# Side-chain replacements in a minibinder against a Flavobacterium redoxin

A loop tyrosine, immediately ahead of the Cys-Ser-Pro-Cys motif, marked the site studied on this redoxin family protein from Flavobacterium. All structures and binding outcomes described here were computational estimates, and none was measured.

Target sequence: MKKRILLTGINILCVITLFTNCKNDISKPNIVKITPEKYLNIKNKINKKTIIHFWFSYCSPCIKDFPELLKISKENNIDIINISSDKSDSKMQDNLEKVMSKLNVKDCYIIDYDNLYPNGTKYMDILGDFAKKIKLKEYTNPYYILIDESGKTIIATEEIEKLKKEIK

Starting minibinder, 85 residues: SKSARKAIRSLKRFLHRAMAEMQREPNKKRRRKLRRMIIQLLQMLIYYEDFVENSDDDDDDDDIDDILEIILEAADELQEFLDSN

The predicted pose of the binder on its target:
Amino acid sequence: MKKRILLTGINILCVITLFTNCKNDISKPNIVKITPEKYLNIKNKINKKTIIHFWFSYCSPCIKDFPELLKISKENNIDIINISSDKSDSKMQDNLEKVMSKLNVKDCYIIDYDNLYPNGTKYMDILGDFAKKIKLKEYTNPYYILIDESGKTIIATEEIEKLKKEIK
Amino acid sequence: SKSARKAIRSLKRFLHRAMAEMQREPNKKRRRKLRRMIIQLLQMLIYYEDFVENSDDDDDDDDIDDILEIILEAADELQEFLDSN
Repeated sequence: MKKRILLTGINILCVITLFTNCKNDISKPNIVKITPEKYLNIKNKINKKTIIHFWFSYCSPCIKDFPELLKISKENNIDIINISSDKSDSKMQDNLEKVMSKLNVKDCYIIDYDNLYPNGTKYMDILGDFAKKIKLKEYTNPYYILIDESGKTIIATEEIEKLKKEIK
Repeated sequence: SKSARKAIRSLKRFLHRAMAEMQREPNKKRRRKLRRMIIQLLQMLIYYEDFVENSDDDDDDDDIDDILEIILEAADELQEFLDSN
């Protein structure tokens, strides 16, 4: 009787600990800084169908279209490389984390602001200045670049409906 | 909130003025950059408006202020670009 009560108390504590740990593990998206050099290296190593996705967490149309992008990826077995133009190491990155969690987006690169702007002045055109360094001529938020298994660009577009038509 | 709606109206008026200045900008490269900055600020404002409209908690008040601060900084940067030659 006393030994069974003690074991019941220990079991209850273990169950509470397990639930707490599970919640903490689920809540944290992975955000990694990306430089222009790292972008070019990643792109050169692409060997399966991939969508490069430019967005930022304050972009209403980006967020609206993201669920359809995730559906396209899942249904067609296409990888997504998300690249955010939110300002890294700021409240904007905190918002990126919150928006990723709401969308169930687990992984995103964030443009390395300090690498791009070593003197720390501007953030309205982070994507535009990054695009210059990677020699991307056309860019918006959102922007989608579909790359095939050989590393060839199939389409680059701001319009998710054009991306969908190409993938069919 | 009344304060958030006033801020939204002020930002809409600012965007309207910025669009008019963009339409009068003769330099093609400068006009393209203005267009991108205006579109980005508009995207942020729509995000803010939706956030404010769907916010009915006291806990969201800090987020409302934080989002507005970021949008106002973006607006200031656009104004600085408009003022540049």

That tyrosine, target Y58, met M44 and Y47 of the binder's second helix and I67 and I70 of its third. Each candidate was compared with the parent sequence, meaning the best design up to that point. Replacements always refer to the binder.

## M44V+D50S

In helix 2, binder M44 rested against target F56 and Y58, while D50 only grazed target S60. M44V+D50S was predicted to be a large loss for binding, and no reliable pose was obtained. A short, branched valine may have been unable to reach the aromatic rings as the flexible methionine did, although its effect could not be separated from that of D50S.

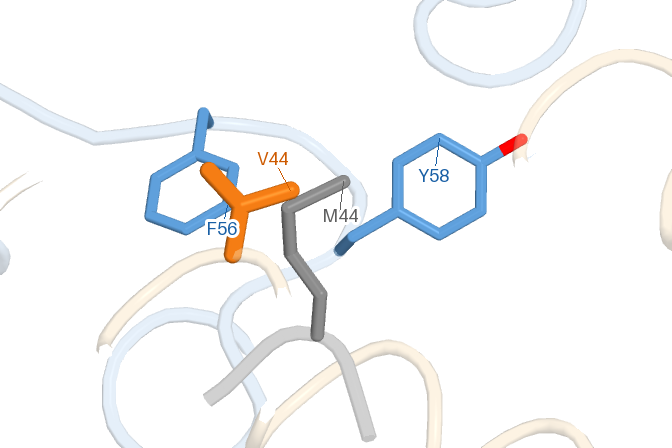
Close-up of M44V with target F56 and Y58, showing the old side chain in gray, the new one in orange and target residues in blue. Here and below, any dashes link polar atoms that lie close in one sampled model; the discussion ignores those that don't recur across predictions.

## R36F

Binder R36, in helix 2, made only glancing contact with target Y139. Predicted binding by the R36F variant trailed that of the parent sequence. The phenylalanine packed against target L127 and Y139, so added hydrophobic contact did not translate into a benefit. A rigid ring here may have hindered the seating of the rest of the helix.

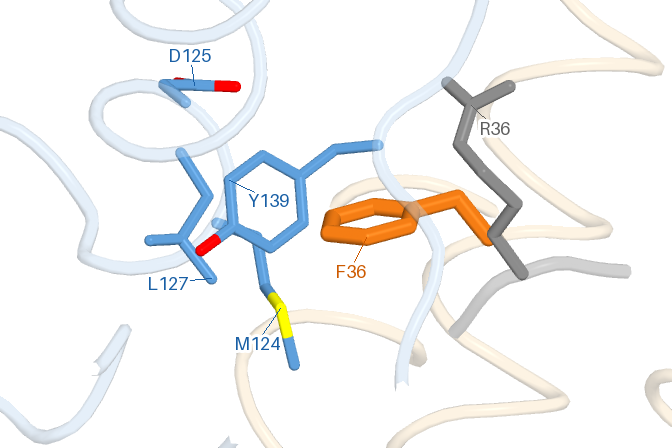
Close-up of R36F with target M124, D125, L127 and Y139.

## E73K

Binder E73, in helix 3, had no persistent contact with the target. Set against the parent sequence, E73K roughly matched it in computed binding and was not retained. The lysine also found no partner, though binder Y47 picked up contact with target S60. Charge reversal was probably tolerated because neither side chain engaged the target.

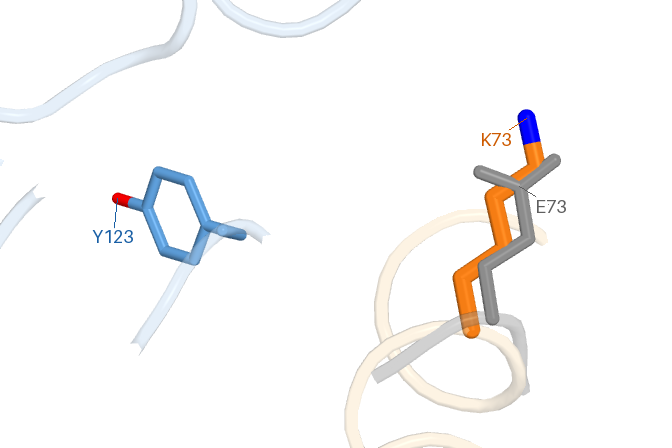
Close-up of E73K with target Y123.

## Q43T

Binder Q43, in helix 2, lay against target C59 and P61 and hydrogen-bonded to the backbone of target N141. Q43T was a predicted loss for binding. The threonine only brushed target F56, Y58 and C59, and binder E77 lost its packing on target Y123. Although polar, threonine was probably too short to span the distance to the N141 backbone.

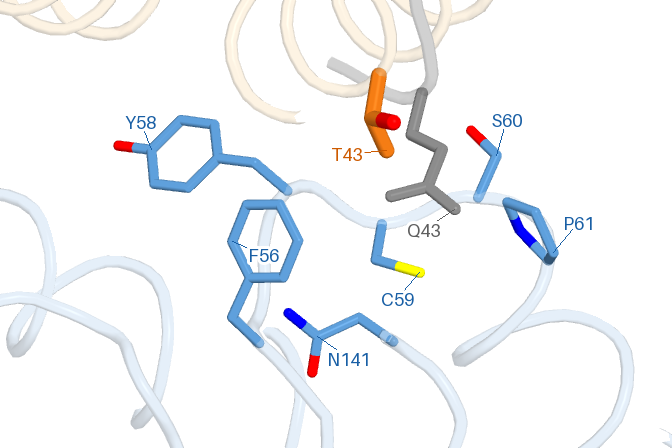
Close-up of Q43T with target F56, Y58, C59, P61 and N141.

## E77Y

Binder E77, in helix 3, packed against target K122 and Y123 and hydrogen-bonded to the backbone of Y123 and M124. Modelled binding by the E77Y variant fell far behind that of the parent sequence. The binder adopted a different pose, in which the tyrosine had no lasting target contact. A carboxylate is well suited to accepting hydrogen bonds from successive backbone NH groups, an arrangement that a phenol ring probably could not reproduce.

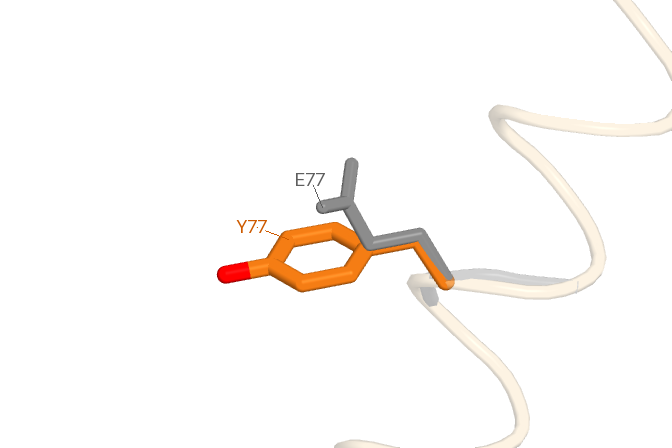
Close-up of E77Y, with the parent binder overlaid on the variant's pose and no target residues drawn.

## Q43K

This candidate placed lysine at binder Q43, the residue contacting target C59, P61 and the N141 backbone. Q43K was predicted to underperform the parent sequence. The lysine kept both the packing and the hydrogen bond, so the contacts did not explain the result. One possibility was that a positive charge cost more to shield from water than a neutral amide did.

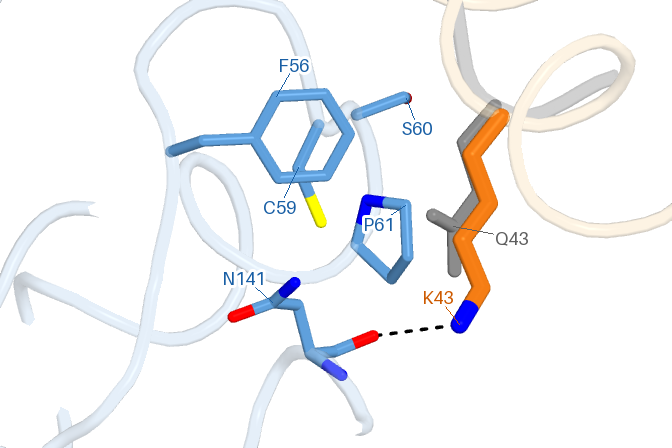
Close-up of Q43K with target C59, P61 and N141.

## E77K

The charge was reversed at binder E77, which sat against target K122 and Y123 and bonded to the Y123 and M124 backbone. E77K was computed to be a large loss for binding. The complex could not be modelled with confidence. Lysine cannot accept hydrogen bonds through its side chain, and it would also have brought a positive charge close to target K122, either of which could have contributed.

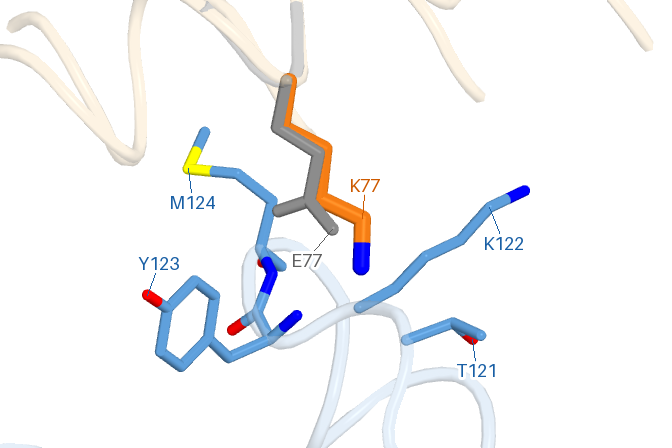
Close-up of E77K, with the variant overlaid on the parent's pose, showing target T121, K122, Y123 and M124.

## E69Y

Binder E69, in helix 3, formed a salt bridge with target K91. Predicted binding by the E69Y variant fell short of that of the parent sequence. The tyrosine made no steady contact with the target. The candidate both removed an ion pair and introduced a large ring without a partner, so the cost may have reflected the incoming residue rather than the missing charge alone.

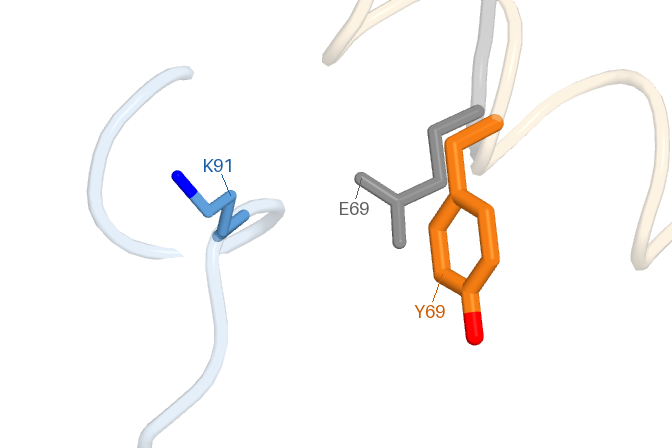
Close-up of E69Y with target K91.

## R36A

Binder R36, which lightly touched target Y139, was shortened to alanine. R36A outperformed the parent sequence in predicted binding and became the new parent. The alanine merely grazed target M124, and binder E77 lost its packing on target Y123, so no added contact accounted for the gain. Together with R36F, the result suggested that a small, helix-favoring residue suited this position better than a large one.

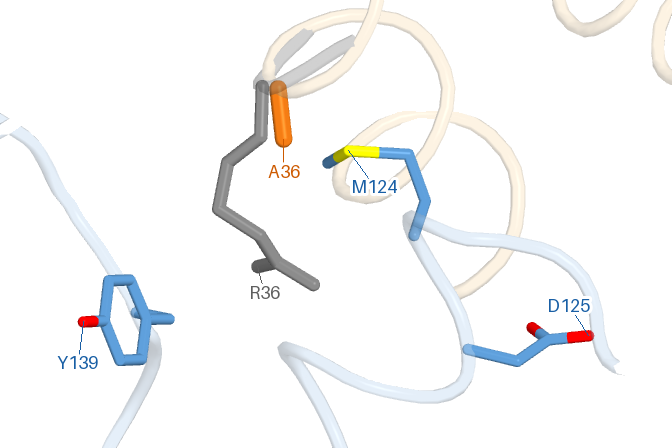
Close-up of R36A with target M124, D125 and Y139.

## Y47L+I70P

Binder Y47, in helix 2, packed against target Y58, S60 and I63 and hydrogen-bonded to target N95. Binder I70, in helix 3, contacted target Y58 and M92. Y47L+I70P was predicted to be a large loss for binding, and no credible pose emerged. Leucine lacks the ring and hydroxyl of tyrosine, while proline tends to break a helix. Either change could have disrupted the packing around Y58.

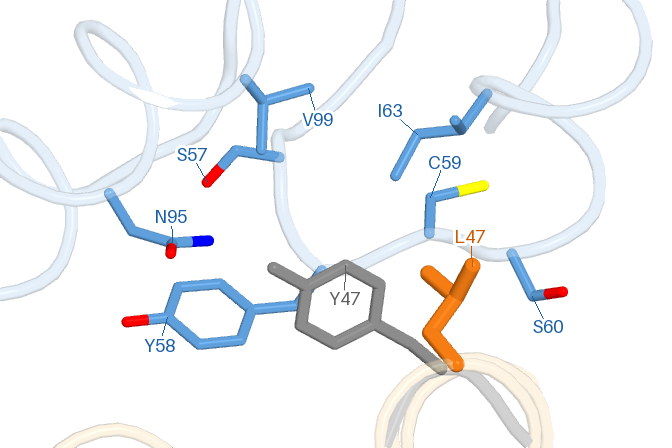
Close-up of Y47L, with the variant overlaid on the parent's pose, showing target Y58, S60, I63 and N95.

## Y47N+D66F

Binder Y47, the partner of target Y58, S60, I63 and N95, was replaced together with helix 3 residue D66, which packed and formed a salt bridge with target K91. Computed binding by the Y47N+D66F variant lagged far behind that of the parent sequence. The binder's placement was again uncertain. Asparagine was probably too small to fill the tyrosine's space, and phenylalanine could not form the salt bridge. Neither this candidate nor the previous one isolated the contribution of Y47.

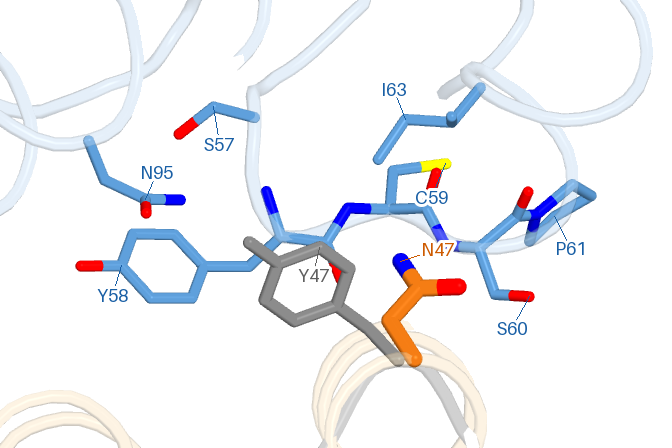
Close-up of Y47N, with the variant overlaid on the parent's pose, showing target Y58, S60, I63 and N95.

## E80D

In the parent sequence, binder E80 of helix 3 formed a salt bridge with target K122. E80D was predicted to perform about as well as the parent and was not adopted. The aspartate preserved the salt bridge, and binder E77 regained its packing on target Y123. The long, flexible lysine could presumably meet an acid of either length.

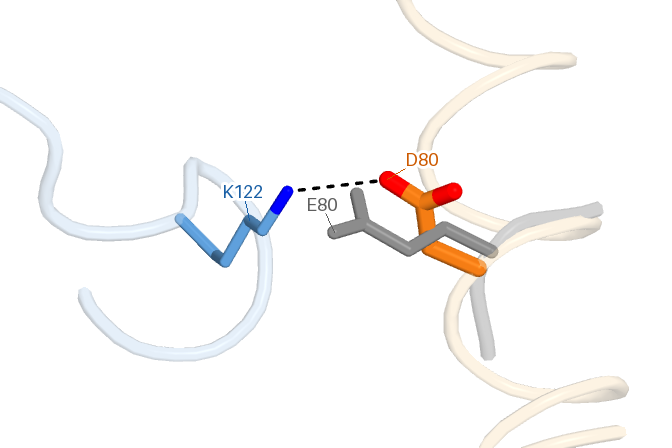
Close-up of E80D with target K122.

## D62E+I70V

Both positions lay in helix 3, where binder D62 had no sustained target contact and I70 packed against target Y58 and M92. D62E+I70V was a predicted gain for binding, and this variant, which also carried R36A, became the parent sequence.

E62 remained out of contact, and V70 kept the partners of the isoleucine. Elsewhere, binder E69 gained packing on target K91, as did E77 on target Y123. The smaller valine may have let the helix settle closer, or glutamate may have stabilized it better than aspartate. Neither replacement could be credited alone.

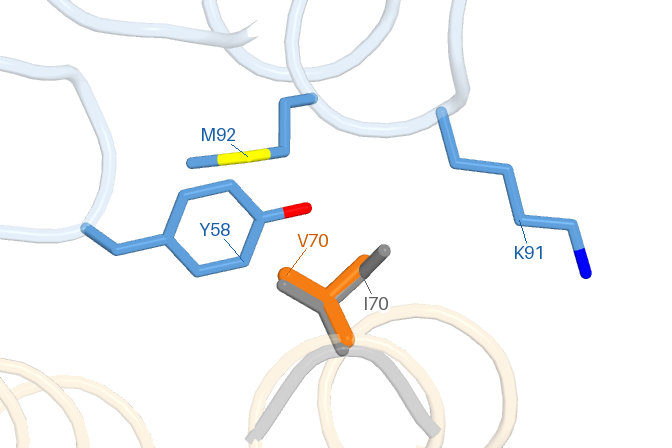
Close-up of I70V with target Y58, K91 and M92.

## E69T

Binder E69 now packed against target K91 as well as forming a salt bridge with it. Modelled binding by the E69T variant resembled that of the parent sequence, which was kept. The threonine made only slight contact with K91. The salt bridge therefore appeared dispensable in this parent, perhaps because binder D66 also paired with that lysine. This pointed to the ring as a possible liability in E69Y, though that candidate had a different parent.

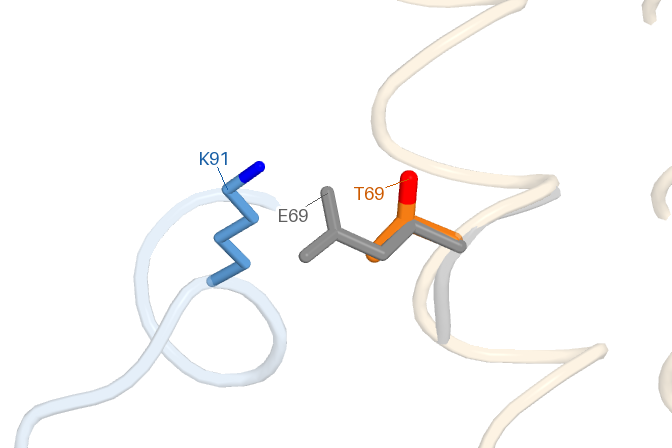
Close-up of E69T with target K91.

## Q40W+E77R

Binder Q40, in helix 2, lay against target F56 and Y123. Binder E77 packed along target K122, Y123 and M124 and retained its backbone hydrogen bonds. Q40W+E77R was predicted to underperform the parent sequence by a wide margin, and no dependable pose was found. By analogy with E77K, the arginine could have been sufficient to cause this, although crowding by the tryptophan could not be excluded.

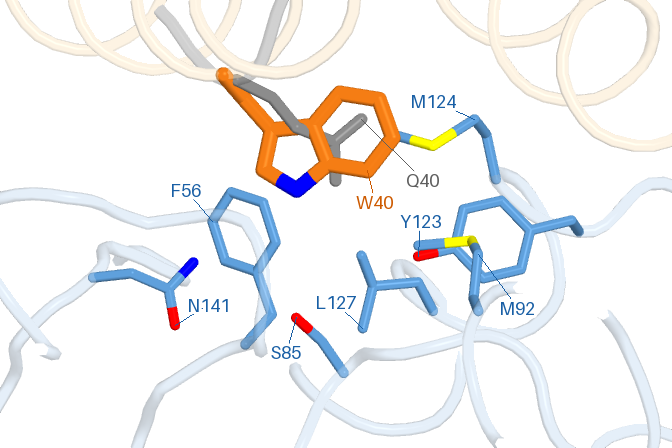
Close-up of Q40W with target F56, Y123, M124 and L127.

## K6R+Q40F

Binder K6, in helix 1, had no regular contact with the target, whereas Q40 touched target F56 and Y123. K6R+Q40F was computed to be a loss for binding. R6 stayed out of contact. F40 kept the glutamine's partners and added target M124, but binder Y47 lost its packing on target S60. The ring may have nudged helix 2 out of position, though an indirect effect of K6R remained possible.

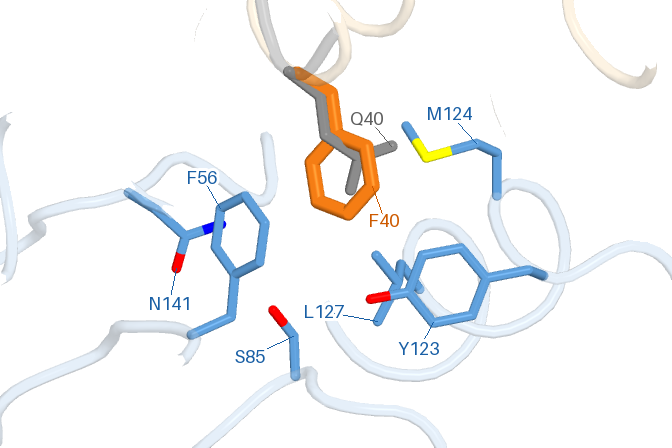
Close-up of Q40F with target F56, Y123 and M124.

## E77W

Tryptophan was placed at binder E77, which lay along target K122 to M124 and bonded to the backbone there. Predicted binding by the E77W variant was far below that of the parent sequence. The indole packed against target Y123 alone, and the backbone hydrogen bonds were gone. As with the tyrosine and the basic residues, the likely shortcoming was the absence of a carboxylate, for which aromatic contact did not compensate.

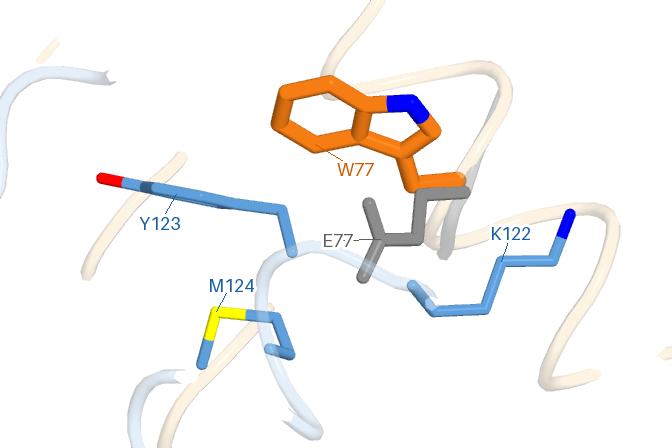
Close-up of E77W with target K122, Y123 and M124.

## D50E

Binder D50, in helix 2, only skimmed target S60. In computed binding, D50E was about level with the parent sequence and was not carried forward. The longer glutamate hydrogen-bonded to target S60 and formed a salt bridge with target K64. Such polar contacts at the edge of an interface compete with water, which may explain why they brought no clear advantage.

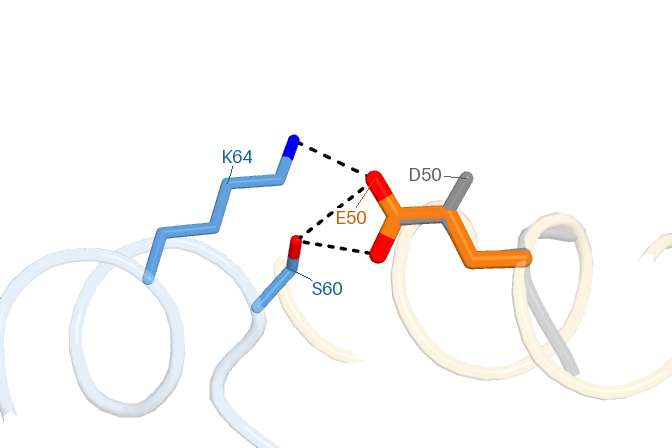
Close-up of D50E with target S60 and K64.

## The resulting design

The best design overall carried R36A+D62E+I70V. It was predicted to bind better than the starting minibinder, and its interface was modelled with confidence.

Final sequence: SKSARKAIRSLKRFLHRAMAEMQREPNKKRRRKLRAMIIQLLQMLIYYEDFVENSDDDDDDEDIDDILEVILEAADELQEFLDSN

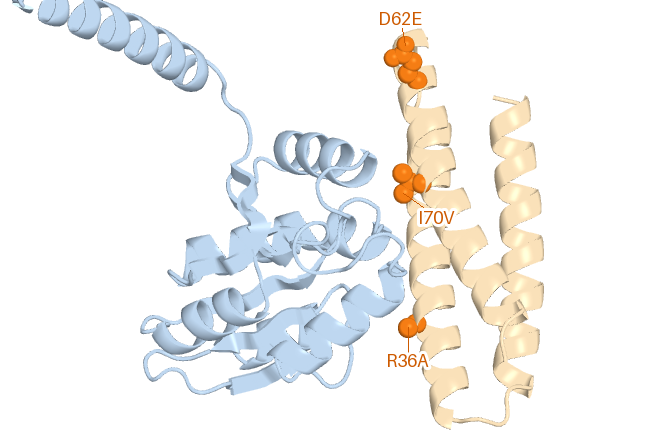
The whole final complex, with the target in pale blue, the binder in pale orange and the side chains that differ from the start as orange spheres.

## What the predictions favored at this site

The clearest preference was for glutamate at binder position 77, hydrogen-bonded to the backbone of target Y123 and M124. Every aromatic or basic substitute came with a large predicted loss. At position 43, glutamine was favored over both a shorter and a positively charged side chain for contacting target C59, P61 and the N141 backbone.

Around target F56 and Y58, the predictions favored retaining binder M44 and Y47, with an aliphatic residue such as valine rather than proline at position 70. This evidence came from paired replacements, as did the support for keeping Q40 and D66.

Acidic binder residues faced the target's lysines, with D63 at K98, D66 and E69 at K91, and E80 at K122. Binder R32 and K33 paired with target E138 and D125, but were not varied. The periphery allowed some latitude, since threonine at 69, lysine at 73 and either acid at 50 or 80 left predicted binding about the same.

Finally, the predictions favored a small residue at position 36 and argued against adding rings at 36, 69 and probably 40. Extra contacts were not in themselves a sign of better predicted binding.